Engineer: The target is 5-formyltetrahydrofolate cyclo-ligase from Thermodesulfobacteriota: MRDKEATRSAWSKRLAVHTASPQWGKAAEKLRGLREYRDAATVFATPDETLHQARINCLADGKNLVMPSPSIREGFFIVPAHTVPFKNLSVAVTYKGLEKHGQLLKFEAIQELSVNLLLTGSLAVDLGGGRLGDGNGFFDLCCALLQELGALQQNWTVLTFILEEQISRDGLPRDAWDIIMSGAITPSGIHPFNPPQQSPAIFWDVLPKSRLKKIDPLWKIYSARVKDHRDRGV

The starting design is a 72-residue minibinder: MTKEEALKVAKKVLKEILTDDDDIDVTGADYPFKKDGKTVYASKPMGSKVYKFIVEKGDEEETFELTKEDLN

This is the structural model for those sequences.
């Protein structure tokens, strides 16, 4: 309700003006050149169309791909390295293809992940790596869930695919739960931000209550948290 | 499946999306719905007011671009 929604509206209006089709394949190729990508065995990526080629490349390059289920409701899918025929890679990295080619991770299996590279889309990013998403906070919640479950490596890197026009020279409004980008990749370049180290967290007091029971890994964390309080006599 | 049937289902899904906005993330990705024996993939490009729908039943497919105003 603060300046965030007004800022989203302003950026949405700027982006609604049609431009030429972006060359997201070039951005995906630039990612391949980064050490953080080459060293990653498991990559988390949102299902955004802007990341479609990058998700294909992860599998083609022998990495495990982790994606959220729709609205995180069932948790996370994994598409294991070397399990998808090359001709099926394009569909396998979409919600449509995940039913055939992905495996829905059980709660305990999420805890066994070791993710050091996360990819997402953004509406806008400022020069310090502040990110403005679609307003629903699902990516930020993904990071918080993965951190809570011990699935993020200490040295994790988070990158966003955007256009040059989506880089704000003015600071964007931020909340305490917002994930700060390590860098942005555009079809024309790589923009590092070098943020301070961050530790994503679930902000229980501000979480929409409707989500608590609708997101399976969130509910399981919450239930264990309530049981722990009860067992201590608090 | 007729085009009229597919459009009706797409409008049902749009109404659901608009009602449950906080719980449904269709931005940038084809979000799956099961409705009236059909599979519907809905998405809204980042920054757009136009929702895209793919309505599937078996091998049949219909596509639509709809806005909030199309529900009036």
């Amino acid at each position: 309700m603060r300046d965030k929604e007004a800022t989203r509206s302003a950026w949405s209006k700027r982006l609604a003006v049609h431009t030429a089709s972006p060359q997201w394949g070039k951005a995906a190729e630039k990612l391949r050149g980064l050490r953080e990508y080459r060293d990653a065995a498991t990559v988390f990526a949102t299902p955004d169309e802007t990341l479609h080629q990058a998700r294909i490349n992860c599998l083609a390059d022998g990495k495990n791909l982790v994606m959220p289920s729709p609205s995180i409701r069932e948790g996370f899918f994994i598409v294991p390295a070397h399990t998808v025929p090359f001709k099926n890679l394009s569909v396998a990295v979409t919600y449509k293809g995940l039913e055939k080619h992905g495996q829905l991770l059980k709660f305990e299996a999420i805890q066994e992940l070791s993710v050091n590279l996360l990819l997402t889309g953004s509406l806008a990013v400022d020069l310090g790596g502040g990110r403005l998403g679609d307003g629903n906070g699902f990516f930020d919640l993904c990071c918080a869930l993965l951190q809570e479950l011990g699935a993020l490596q200490q040295n994790w890197t988070v990158l966003t695919f955007i256009l040059e026009e989506q880089i704000s020279r003015d600071g964007l409004p931020r909340d305490a739960w917002d994930i700060i980008m390590s860098g942005a990749i555009t079809p024309s370049g790589i923009h590092p931000f070098n943020p301070p180290q961050q530790s994503p967290a679930i902000f229980w007091d501000v979480l929409p209550k409707s989500r608590l029971k609708k997101i399976d890994p969130l509910w399981k964390i919450y239930s264990a948290r309530v049981k722990d309080h009860r067992d201590r006599g608090v | 499946m007729t085009k009229e049937e597919a459009l009706k289902v797409a409008k049902k899904v749009l109404k659901e999306i608009l009602t449950d906005d906080d719980d449904i993330d269709v931005t940038g990705a084809d979000y799956p719905f099961k409705k009236d024996g059909k599979t519907v993939y809905a998405s809204k490009p980042m920054g757009s007011k136009v929702y895209k729908f793919i309505v599937e039943k078996g091998d049949e497919e219909e596509t639509f671009e709809l806005t909030k105003e199309d529900l009036n």

Where do they meet?

Analyst: Mostly along target loops. An acidic binder loop, Asp21 through Ala29, runs past target Lys214, Asn136, Ser71, Asp134 and Pro47. Binder Tyr31 and Pro32 cover target Pro70, and binder Met46 reaches target Leu123. All structures and binding outcomes here are computed, with no experiment behind them. Each candidate is compared with the reference, the best design so far.

Engineer: What does D23Y do? Binder Asp23 forms a salt bridge with target Lys214 and hydrogen bonds with Ser71, Arg73 and Ser210.

Analyst: Predicted binding is about the same, so the reference stays. Tyrosine lies against target Ser71, Arg73 and Lys214 and hydrogen-bonds to them, perhaps offsetting the lost salt bridge.

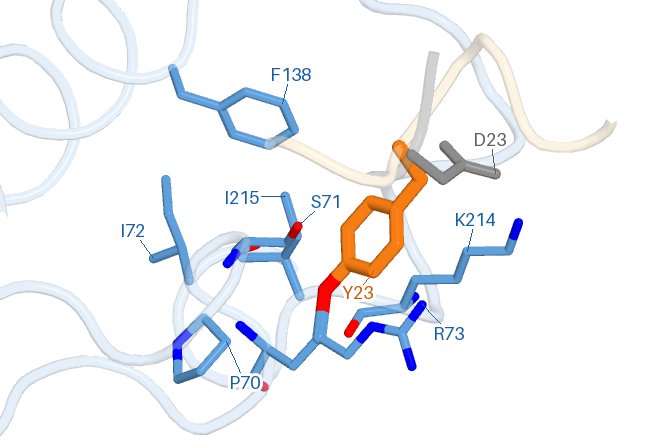
D23Y near target Ser71, Arg73 and Lys214, with the old side chain gray, the new one orange and target residues blue. Throughout, dashed lines are the polar contacts of just the one model drawn; the discussion ignores those that don't recur across predictions.

Engineer: And G28N? This loop glycine shares a backbone hydrogen bond with target Glu49.

Analyst: It leaves predicted binding essentially unchanged and is not kept. Asparagine retains that bond and adds one to target Asp48, without evident benefit.

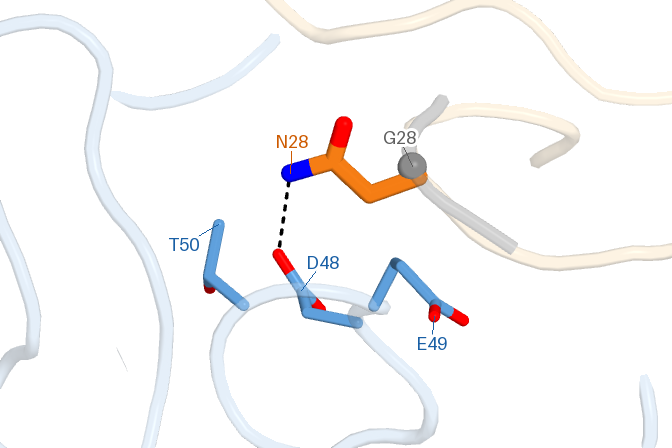
G28N beside target Asp48 and Glu49.

Engineer: A29G removes the loop methyl group resting on target Pro47. What follows?

Analyst: No real change in binding is predicted, and alanine stays. Glycine only grazes target Pro47 and Tyr95, suggesting the methyl contributes little.

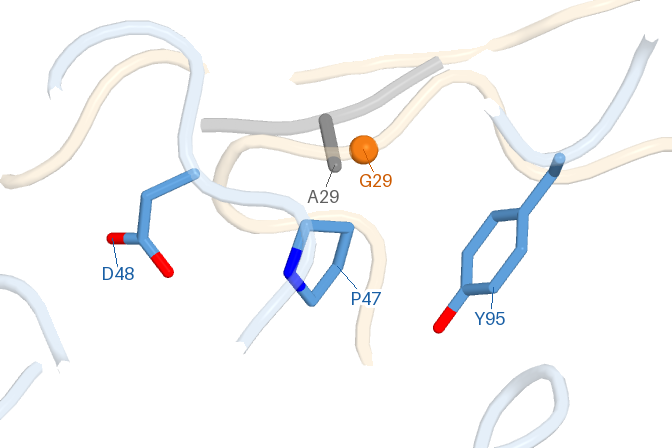
A29G near target Pro47 and Tyr95.

Engineer: What about D23P, replacing the aspartate that pairs with target Lys214?

Analyst: It is predicted to strengthen binding and becomes the reference. Proline gives up the aspartate's bonds and rests against target Asn136, while binder Asp20 and Asp21 now pair with Lys214. Its ring restricts the backbone, which may hold the loop in a shape that presents those neighbors well.

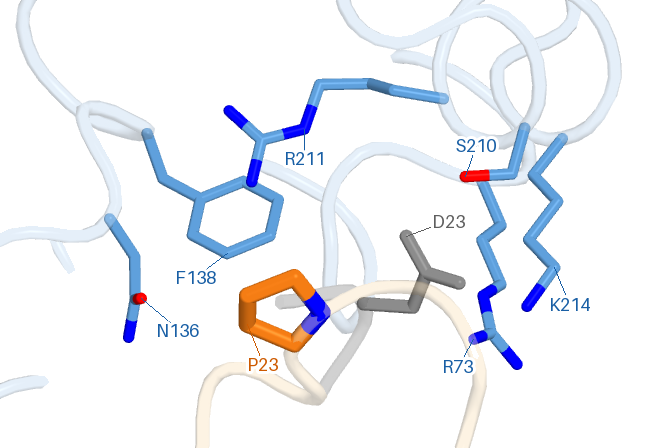
D23P among target Asn136, Arg211 and Lys214.

Engineer: A29S adds a hydroxyl to the alanine touching target Pro47. How does it fare?

Analyst: This mutation is predicted to weaken binding greatly. Serine still touches Pro47, but binder Asp21 loses its salt bridge to target Lys214. A hydroxyl may be poorly accommodated against the nonpolar ring.

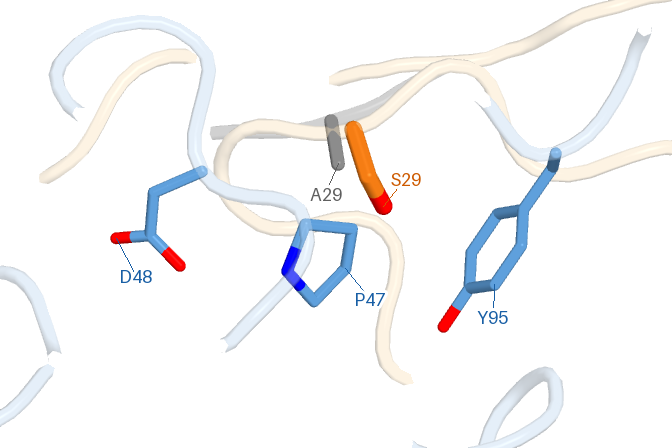
A29S near target Pro47 and Asp48.

Engineer: And V26I, at a loop valine with no lasting target contact?

Analyst: Weaker binding is predicted. Isoleucine makes no lasting contact either, but target Lys214 trades binder Asp20 and Asp21 for Asp22. The extra bulk may shift the loop.

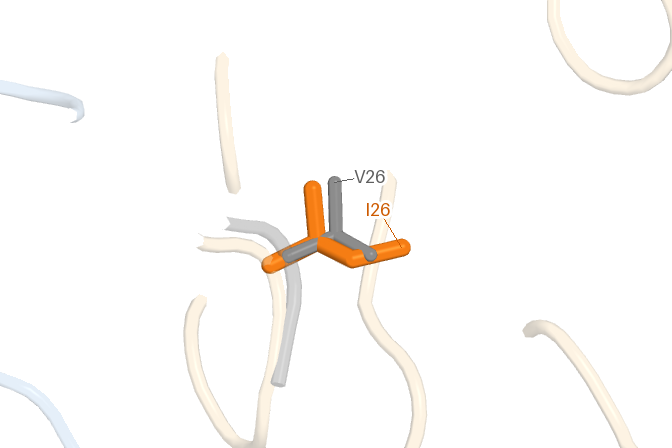
V26I, with no target residue close enough to draw.

Engineer: What happens with G28Q, at the glycine bonded to target Glu49?

Analyst: Predicted binding weakens sharply. Glutamine keeps that backbone bond and adds hydrogen bonds with target Asp48, so the contacts do not explain the loss.

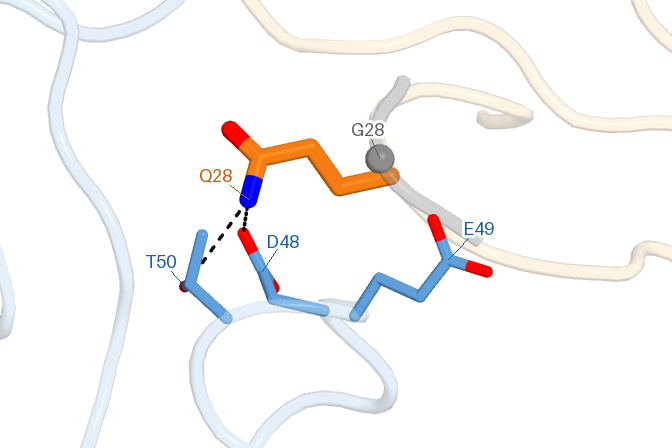
G28Q beside target Asp48 and Glu49.

Engineer: M46L changes a loop methionine lying against target Ser122, Leu123 and Asp134. What is the result?

Analyst: The swap is predicted to weaken binding substantially. Leucine keeps target Leu123 and reaches Leu15, but leaves Ser122 and Asp134. A branched side chain probably cannot follow the path of the longer, flexible methionine.

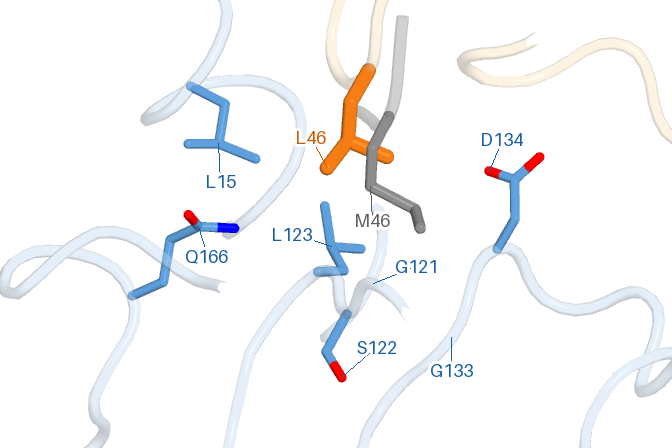
M46L among target Leu15, Ser122, Leu123 and Asp134.

Engineer: How about K49E? Binder Lys49 sits in a loop, with no consistent partner on the target.

Analyst: The charge reversal is predicted to strengthen binding, so the reference now carries D23P and K49E. The glutamate has no consistent partner either. Longer-range electrostatics or an effect on the binder's fold could be responsible, but the contacts offer no explanation.

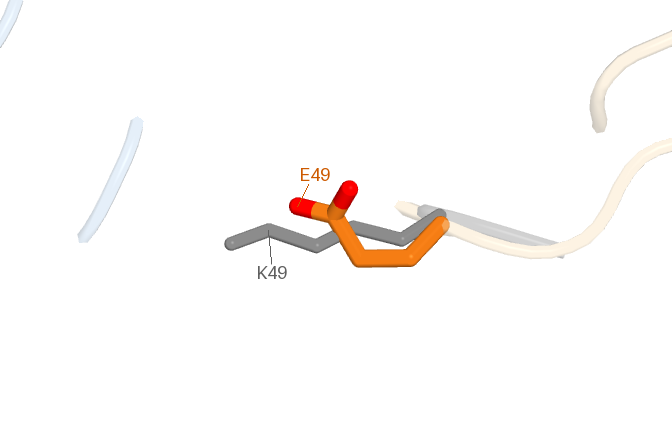
K49E on the binder, with no target residue close enough to draw.

Engineer: What does V26I do on this reference, where the valine still has no regular target contact?

Analyst: Here it is predicted to weaken binding markedly. Isoleucine gains no partner, and binder Asp21 loses its bonds to target Ser210 and Lys214, while binder Asp22 pairs with that lysine. This again suggests a displaced loop.

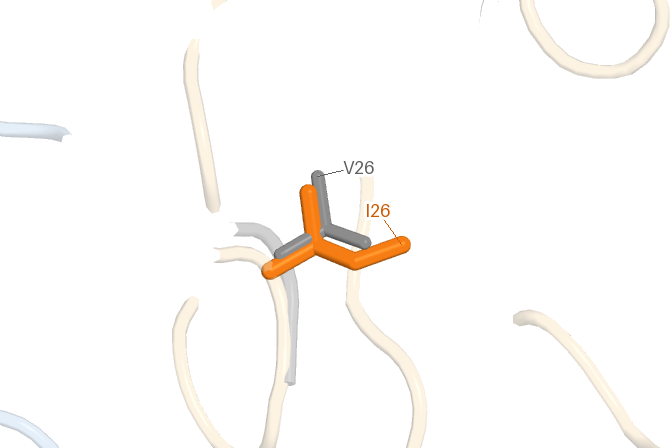
V26I, with no target residue within drawing range.

Engineer: And T27S? This loop threonine nestles against target Asp134 and hydrogen-bonds to it.

Analyst: Much weaker binding is predicted. Serine preserves both interactions, leaving the cause unclear. Threonine's branching may help orient the hydroxyl or steady the loop.

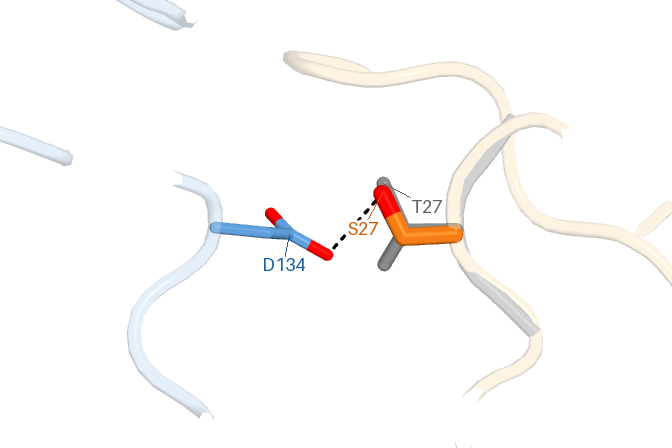
T27S beside target Asp134.

Engineer: P23Y replaces the proline resting on target Asn136. How does that candidate compare?

Analyst: It is predicted to weaken binding considerably. Tyrosine touches target Asn136, Phe138 and Arg211, and its backbone bonds to Ser71, but binder Asp20 and Asp21 both release target Lys214. Tyrosine only matched aspartate earlier, which fits the idea that proline helps through loop shape.

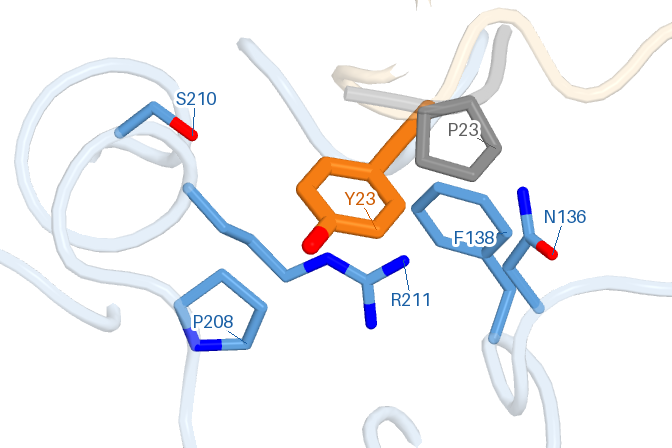
P23Y among target Asn136, Phe138 and Arg211.

Engineer: What about E16L, in the binder's first helix, where glutamate has no persistent target contact?

Analyst: Binding is predicted to weaken. Leucine also stays clear of the target, so contacts give no reason. Losing a charge might affect the helix or the binder's overall electrostatics.

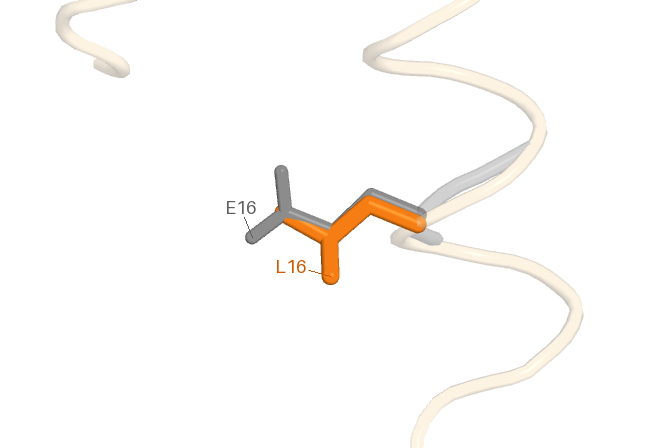
E16L, with no target residue near enough to show.

Engineer: Y31W alters the first strand, where tyrosine covers target Pro70 and Ser71 and hydrogen-bonds to the serine. What happens?

Analyst: The prediction is a large weakening of binding. Tryptophan covers the same residues without the hydrogen bond, suggesting that tyrosine's hydroxyl matters or that the larger ring fits poorly.

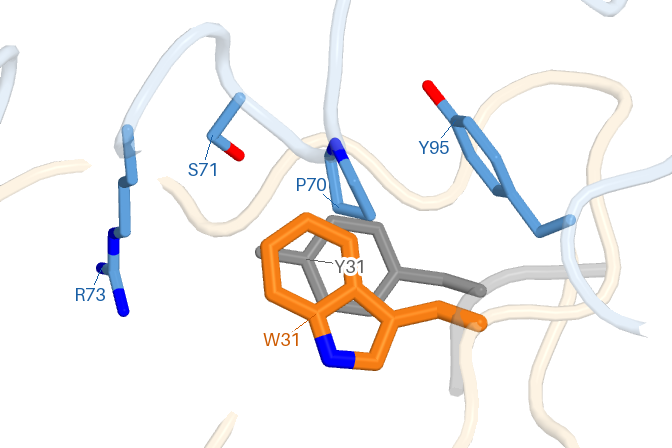
Y31W near target Pro70, Ser71 and Tyr95.

Engineer: And A29S on the current reference, with alanine still against target Pro47?

Analyst: Once more it is predicted to weaken binding greatly. Serine touches target Pro47 and Tyr95, while binder Asp25 no longer rests against target Ser71. The lost contact differs from before, so the hydroxyl's surroundings are the likelier common cause.

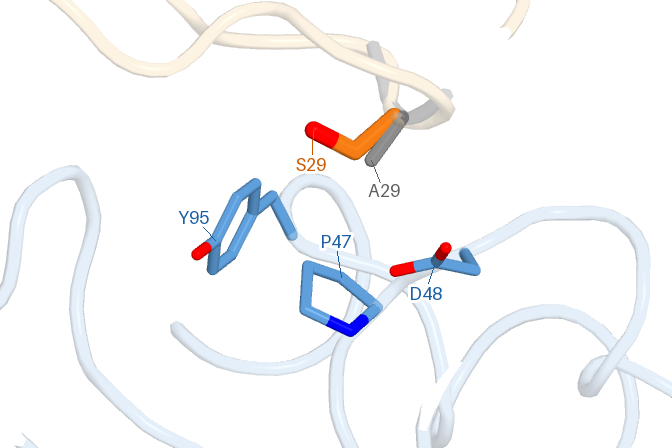
A29S beside target Pro47 and Tyr95.

Engineer: What does T27Y do to the loop, where threonine bonds to target Asp134?

Analyst: Predicted binding is far weaker. Tyrosine touches Asp134 without the hydrogen bond, and binder Asp21 loses its bonds to target Ser210 and Lys214. With serine also disfavored, this position seems to need threonine's particular size and shape.

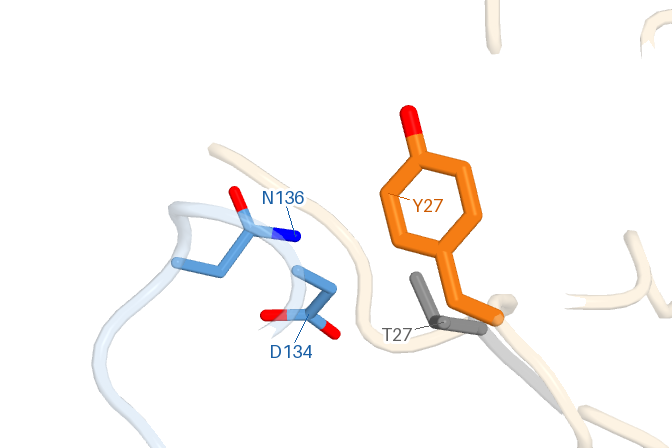
T27Y near target Asp134 and Asn136.

Engineer: Which design is best overall?

Analyst: The one carrying D23P and K49E. It is predicted to bind far more strongly than the start, with a confidently modelled interface: MTKEEALKVAKKVLKEILTDDDPIDVTGADYPFKKDGKTVYASKPMGSEVYKFIVEKGDEEETFELTKEDLN

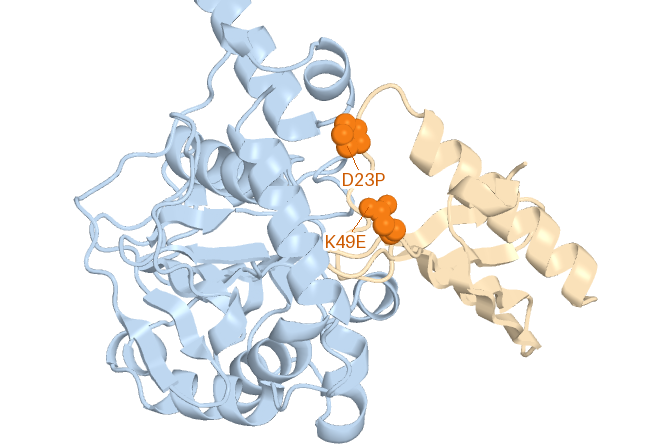
The final complex, with the target pale blue, the binder pale orange and the side chains from D23P and K49E as orange spheres.

Engineer: What does this target want from a binder?

Analyst: The predictions favor an acidic loop with proline at binder position 23, where Asp20 and Asp21 pair with target Lys214 and binder Asp22 with target Arg211. They favor binder Thr27 at target Asp134, binder Tyr31 over target Pro70 and Ser71, and flexible binder Met46 along target Ser122 and Leu123. Glutamate is preferred to lysine at binder position 49.

The modelled interface also uses binder Asp25 at target Ser71 and Phe138, binder Pro32 at target Pro70 and Tyr95, and binder Tyr41 and Glu56 at target Lys96, though no candidate varies these.

On the binder, glycine or asparagine suits position 28, and alanine or glycine suits 29. The predictions argue against glutamine at 28, serine at 29, isoleucine at 26 and leucine at 16. Even conservative swaps at 27, 31 and 46 are costly, and added contacts alone do not promise stronger predicted binding.